Mutating a minibinder against ribose 1,5-bisphosphate phosphokinase PhnN

The target was ribose 1,5-bisphosphate phosphokinase PhnN from Acetobacteraceae.

Target sequence: MLVLVVGPSGAGKDTVLAYAKAHLAGYETVVFPRRVITRPPGPGEDHVCVTEAEFASERFALAWQAHGLHYGIPADIERDLAAGRIVIINVSRGVIAEARARFPCMVVEITAPPEILAQRLAARGREDAAAIAERLHREGAQIDADVTIINDRLPQDAGAMLLAKLS

Starting binder: QEEDEDGADEGERRDALRRFFARFERVFEEHFEKAFAKLLEKGGSEEEIEKDLEKFEKGYAAFFLFLIELLQEQYEEQQ

Co-folded model of the target and the binder:
Amino acid sequence: MLVLVVGPSGAGKDTVLAYAKAHLAGYETVVFPRRVITRPPGPGEDHVCVTEAEFASERFALAWQAHGLHYGIPADIERDLAAGRIVIINVSRGVIAEARARFPCMVVEITAPPEILAQRLAARGREDAAAIAERLHREGAQIDADVTIINDRLPQDAGAMLLAKLS
Amino acid sequence: QEEDEDGADEGERRDALRRFFARFERVFEEHFEKAFAKLLEKGGSEEEIEKDLEKFEKGYAAFFLFLIELLQEQYEEQQ
């Protein structure tokens, strides 16, 4: 089963994924593949960094572009899925339709109220929170999700609280 | 002692859990049938196949319980 984790910037997807990985790490049938990204090495995200040339020479199970970068999911997940494993990965909402047509999948949306997303994004990019909130509200993105998790706390606080409750 | 919770919040939680169960069951059945057929094609003893199915079921159960806990958390805030 392919589990697609999707949601807007500022929703805390990486925190929820880190929490899931810590909780499910003992189960060999649950796999958390690393994304392949043309982004240079940087803080925070656990991904495989490649050049555009290296990216172009490789086949991916799923691939997309955003913000001038290339994102790919390793083709290895196809073997994991064929073996009956659960594969959990963060992807663009833009690949959901393709993934549903090709794999047994479940879509998990991680989101928060638009005002909270806007505040988190404004704090990062120094943009006006009111302008960001209006854009997020107008875009009112319709994701065909099977599960929606509302993460309305600070990403680090929400992850820490969830880890404490599941022990 | 009887809980006198708001029926609207309970209805939303019940509907969310019902949708989750329906989707999980459908995906599980489809994925399980394919995985089982592949295990039979590759061969192995009946004991090996049974162990592989047990690992598969444990992983699905753990993931299922993980998502249920997250869903219950968003509807059952501490008062």

All structures and binding outcomes here were computed predictions, and none was measured in an experiment.

The first mutant, H31R+E77A, was predicted to bind about as well as the starting design. In the binder's first helix, H31 had hydrogen bonded to the backbone of target M1, G84 and R85, whereas arginine reached the backbone of L81. In the binder's tail, alanine gave up a salt bridge to target R153 but also removed a negative charge near D152. Gains and losses may have cancelled, and the starting design remained the current lead.

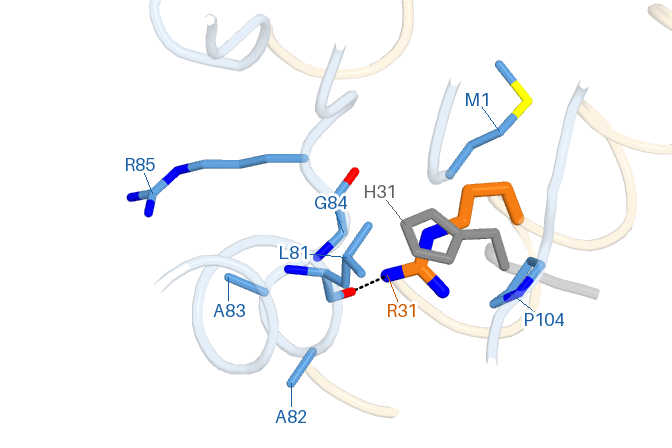
H31R, with the old side chain in gray, the new one in orange and target residues, including M1, L81, G84 and R85, in blue. Only one of the repeated predictions is pictured each time, with dashes for its possible hydrogen bonds; some don't hold up in repeat predictions, and the text doesn't count them.

With V27L, predicted affinity was higher. Valine, in the first helix, had rested against target M1 and P104, while the longer leucine reached M106. Binder H31 also gained contact with P104. An extra carbon probably let the side chain fill this hydrophobic patch better, and V27L became the current lead.

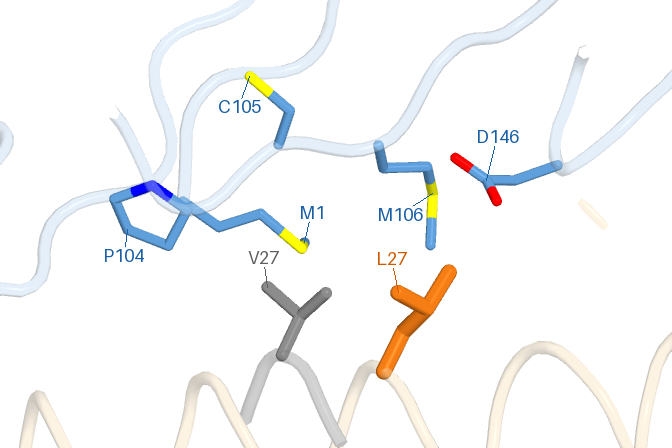
V27L beside target M1, P104, C105 and M106.

H31L+F56N came out behind in the prediction. Leucine at binder position 31 kept target M1 but lost P104. In the second helix, the F56 ring had covered target T29 and the loop from A83 to R85, while asparagine touched G84 and hydrogen bonded to the A83 backbone. That bond may have been poor compensation for the lost surface, though either mutation could have been responsible. Neither was kept.

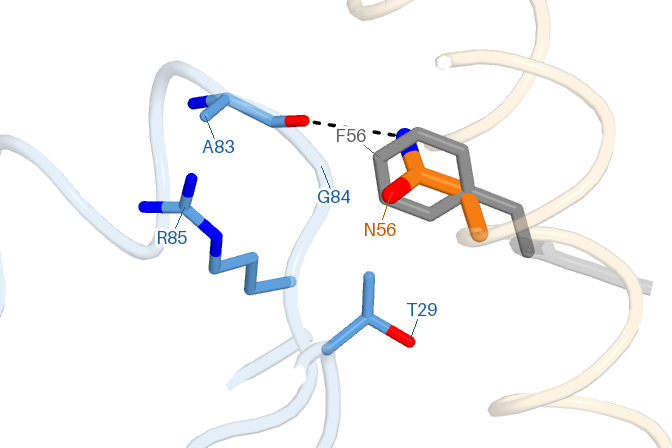
F56N near target T29, A83, G84 and R85.

F56M+Q74S was predicted to bind better. Methionine kept only the G84 contact, so the ring's broad coverage of the target was evidently dispensable here. Near the end of the second helix, Q74 had touched target I150. Serine lay against both I149 and I150 and hydrogen bonded to the I150 backbone, and binder Y75 gained contact with I150 too. A smaller residue may have let the helix settle closer to this strand, although the mutations were not tested separately. Both went into the current lead.

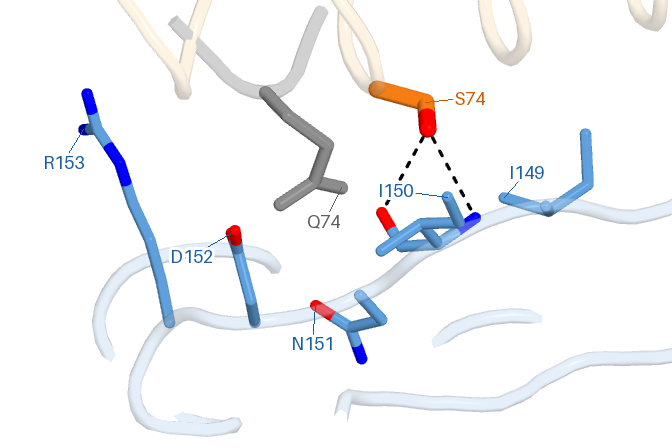
Q74S along the target segment from I149 to R153.

F24E+F66H+Y75F was expected to hurt badly, and the binder could no longer be placed reliably. Binder F24 had leaned on target M106, F66 on the helix bearing Y19, A20, H23 and L24, and Y75 on I150. Putting a charge and a polar ring into largely hydrophobic contacts seemed a likelier cause than removing the tyrosine hydroxyl. The mutant was dropped.

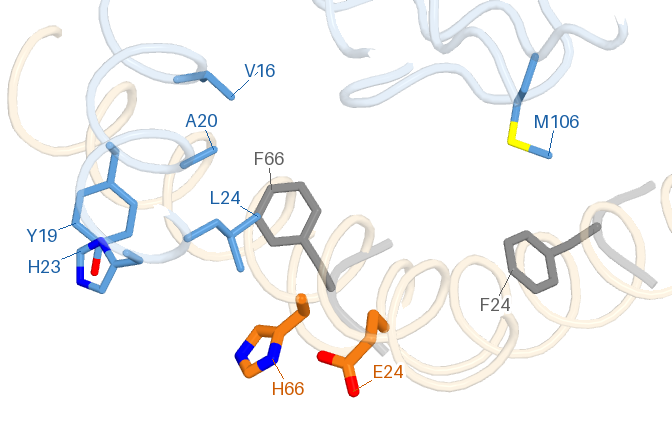
F66H and F24E with target Y19, A20, H23, L24 and M106.

Predicted affinity was also far lower for K58Y+Y60K+E69T, which had no trustworthy binding orientation. In the binder's second helix, K58 had touched target Y27, Y60 had covered M1 and I86, and E69 had lacked a consistent partner. Lysine would be a poor substitute for a ring against those nonpolar residues, making Y60K a plausible but unproven culprit. The current lead stayed.

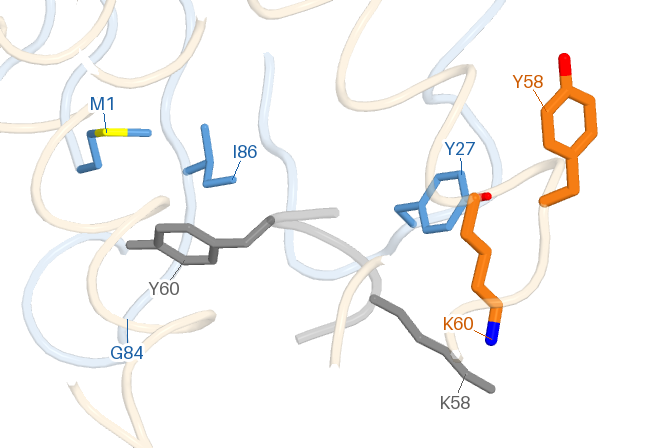
K58Y and Y60K, overlaid on the earlier design's pose, near target M1, Y27, G84 and I86.

R19K was predicted to be harmless, with no real gain either. Neither side chain at this first-helix position made lasting contact with the target, and the positive charge was preserved. Binder E73 lost its contact with target K165 at no apparent cost. The mutation was not adopted at this point.

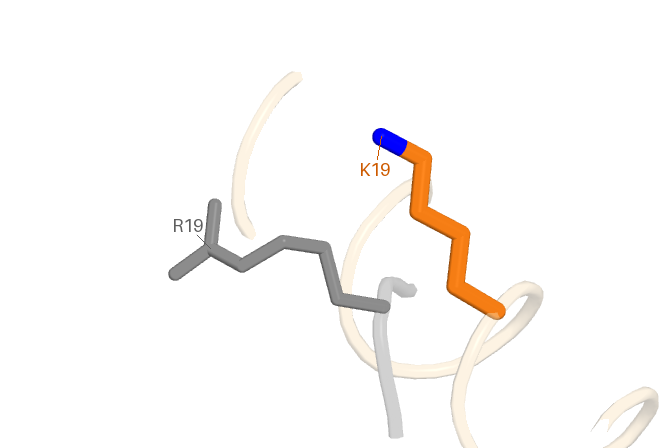
R19K, with no target residue close enough to be drawn.

L27A+Q78E was predicted to bind worse and was set aside. Alanine at binder position 27 touched target M1 but could not reach M106. In the tail, Q78 had only grazed target D152, and glutamate only grazed I150. Given the earlier gain from V27L, shortening the leucine was the likelier cause, though an added negative charge near D152 might have contributed.

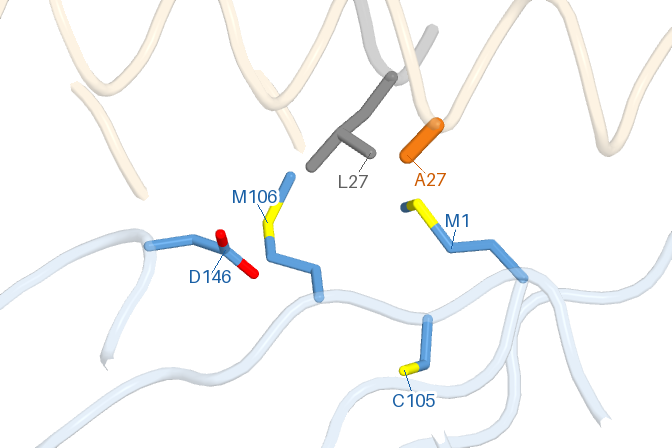
L27A near target M1, C105, M106 and D146.

A35K+E69R came out far behind in the prediction, despite new contacts. Lysine in the first helix leaned on target G84, which alanine had just brushed. Arginine in the second helix reached L166 and the K165 backbone, where glutamate had made no steady contact. Meanwhile, binder H31, M56 and F66 lost their contacts with target M1, G84 and L24, respectively. The long side chains may have shifted the binder out of its established fit, and neither was kept.

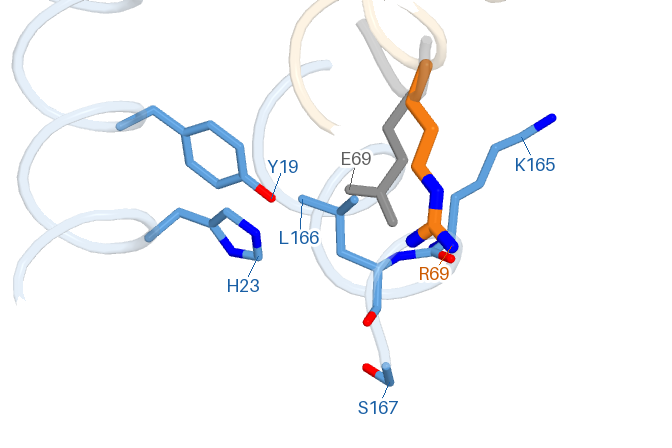
E69R near target Y19, H23, K165 and L166.

G59M alone was predicted to be very harmful, leaving the binder's position uncertain. This second-helix glycine had sat just within reach of target Y27, T29, V30 and I86. Having no side chain probably allowed that close approach, and methionine would have had little room. Glycine stayed.

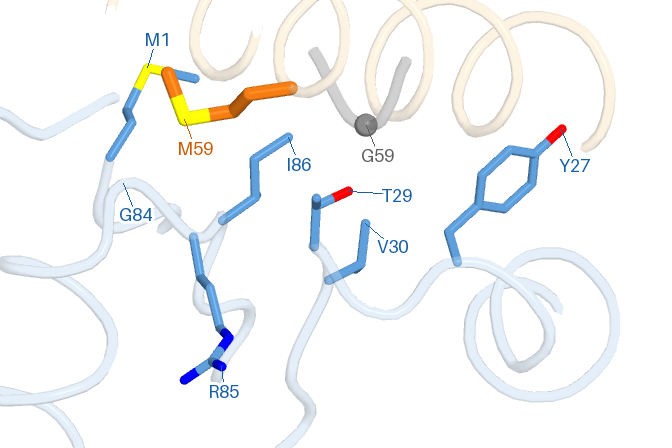
G59M among target Y27, T29, V30 and I86.

R18A+R19K+A35R was expected to help. All three lay in the binder's first helix, where position 18 stayed clear of the target. K19 now touched target D146 and hydrogen bonded to the A145 backbone. R35 reached past alanine's faint G84 contact to bond with the backbone of A82 and A83, at the end of a target helix where exposed carbonyls suit arginine. Since R19K alone had changed little, the gain probably depended on one or both of its partners. This mutant became the current lead.

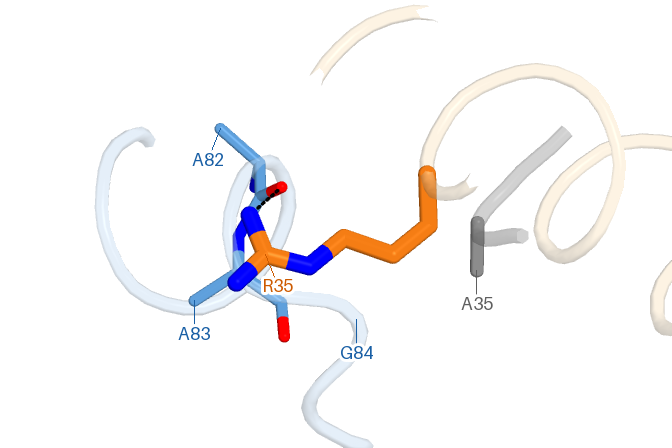
A35R beside target A82, A83 and G84.

For R23H+Y60V, predicted affinity was far lower, and no dependable complex emerged. Binder R23 had formed a salt bridge with target D146, bonded to the C105 backbone and touched M106. Histidine, shorter and mostly neutral, was unlikely to do the same. Valine, in turn, lacked the reach and hydroxyl of binder Y60, which had covered target M1 and I86 and bonded to the M1 backbone. Either loss could have been decisive, and both original residues stayed.

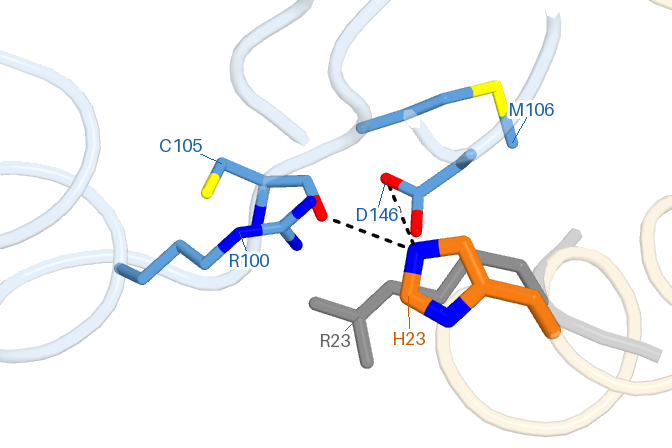
R23H near target R100, C105, M106 and D146.

L70A+E73Q was predicted to bind worse. In the second helix, alanine kept leucine's contact with target I149 and added L162, while glutamine skimmed M161, L162 and K165, where glutamate had lacked a steady partner. However, binder F63, F66 and L71 lost their contacts with target M106, L24 and I149, respectively. Leucine may have been holding the helix in a position that suited its neighbors. The mutant was discarded.

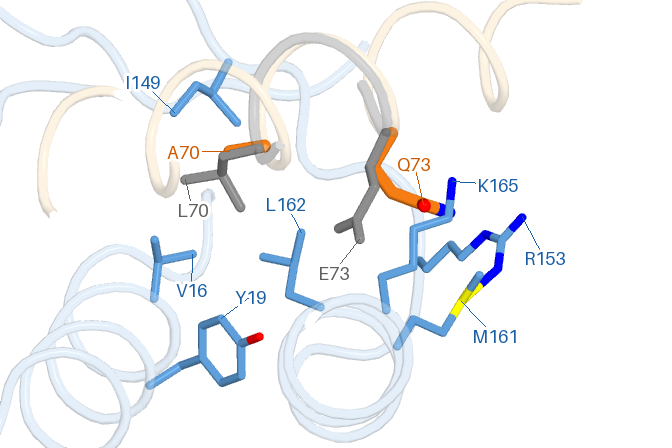
L70A and E73Q with target I149, M161, L162 and K165.

E30D+L70R fell behind in the prediction as well and was not kept. The shorter aspartate in the first helix almost lost the contact E30 had made with target P104. Arginine still touched target I149, but the same neighboring contacts disappeared as with L70A+E73Q. That repetition suggested that leucine's shape mattered at binder position 70, although neither mutant isolated it.

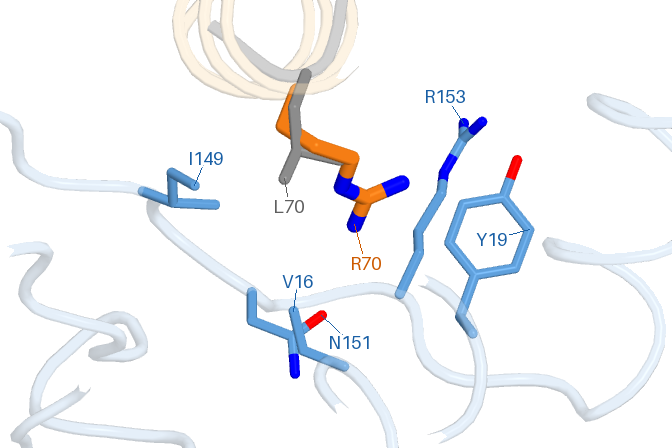
L70R near target V16, Y19, I149 and R153.

K19Y+K34V+M56H was expected to hurt considerably. Tyrosine kept the contact with target D146 but lost lysine's charge and its bond to the A145 backbone, and valine gave up a faint contact with P104. Histidine added T29 and an A83 backbone bond to methionine's G84 contact. Elsewhere, binder R23 lost its hold on target C105 and M106, and F24 lost M1. Loosening of the first helix may have outweighed the additions, so the current lead stood.

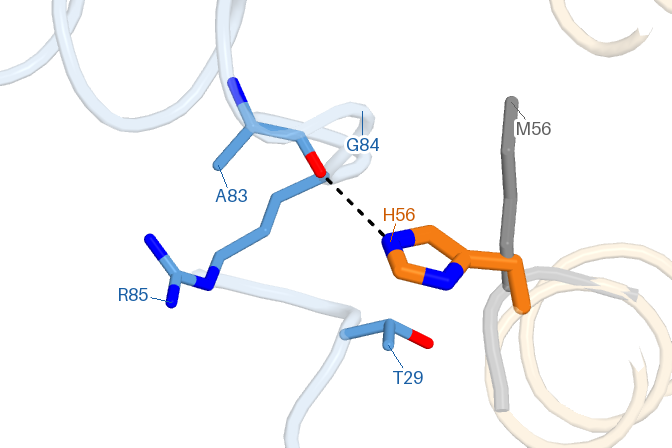
M56H near target T29, A83, G84 and R85.

F21V+L71I came out ahead in the prediction. Binder position 21 had no regular target contact with either residue. In the second helix, isoleucine kept leucine's contact with target V147 but gave up I149. Around it, binder L67 gained V147, Y75 bonded to the T148 backbone and Q78 met R153. The different branching may have improved the fit along this strand, but an indirect effect of F21V could not be excluded. Both were kept.

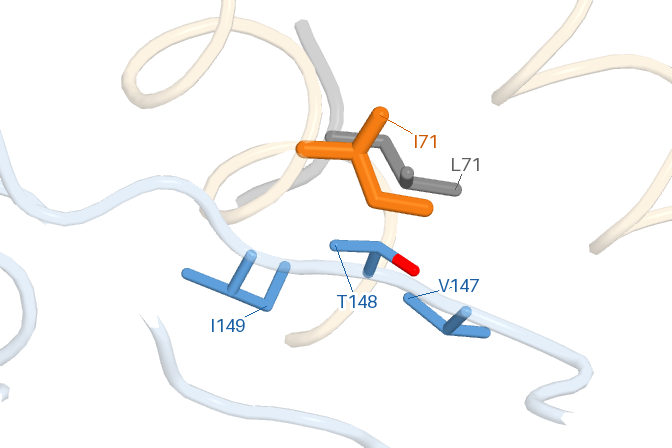
L71I against target V147, T148 and I149.

That mutant was the best overall, carrying R18A+R19K+F21V+V27L+A35R+F56M+L71I+Q74S. It was predicted to bind far better than the starting design, with a confidently modelled interface.

Final binder: QEEDEDGADEGERRDALAKFVARFERLFEEHFEKRFAKLLEKGGSEEEIEKDLEKMEKGYAAFFLFLIELIQESYEEQQ

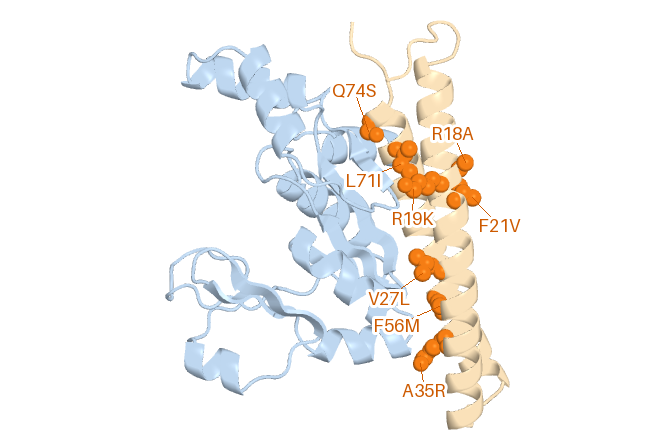
The whole final complex, with the target in pale blue, the binder in pale orange and side chains that differ from the start as orange spheres.

Overall, the predictions favored a hydrophobic face spread across both binder helices. Binder F20, F24, L27 and F63 surrounded target M106, Y60 and F63 covered I86, and F66 met the helix carrying A20 and L24. Aliphatic residues at binder positions 67, 70 and 71 suited target V147 and I149. The clearest preferences, from single mutations, were leucine over valine at binder position 27 and glycine over bulky methionine at 59.

At the edges, the favored designs had binder K19 and R23 near target D146, R35 against the A82 and A83 backbone, methionine at 56 and a small serine at 74, though these preferences rested on combined mutations. On similarly mixed evidence, the predictions argued against polar replacements for binder F24, M56, Y60 or F66, against shrinking R23, L27 or Y60, against alanine or arginine at 70, and against new edge contacts that came at the expense of the hydrophobic fit.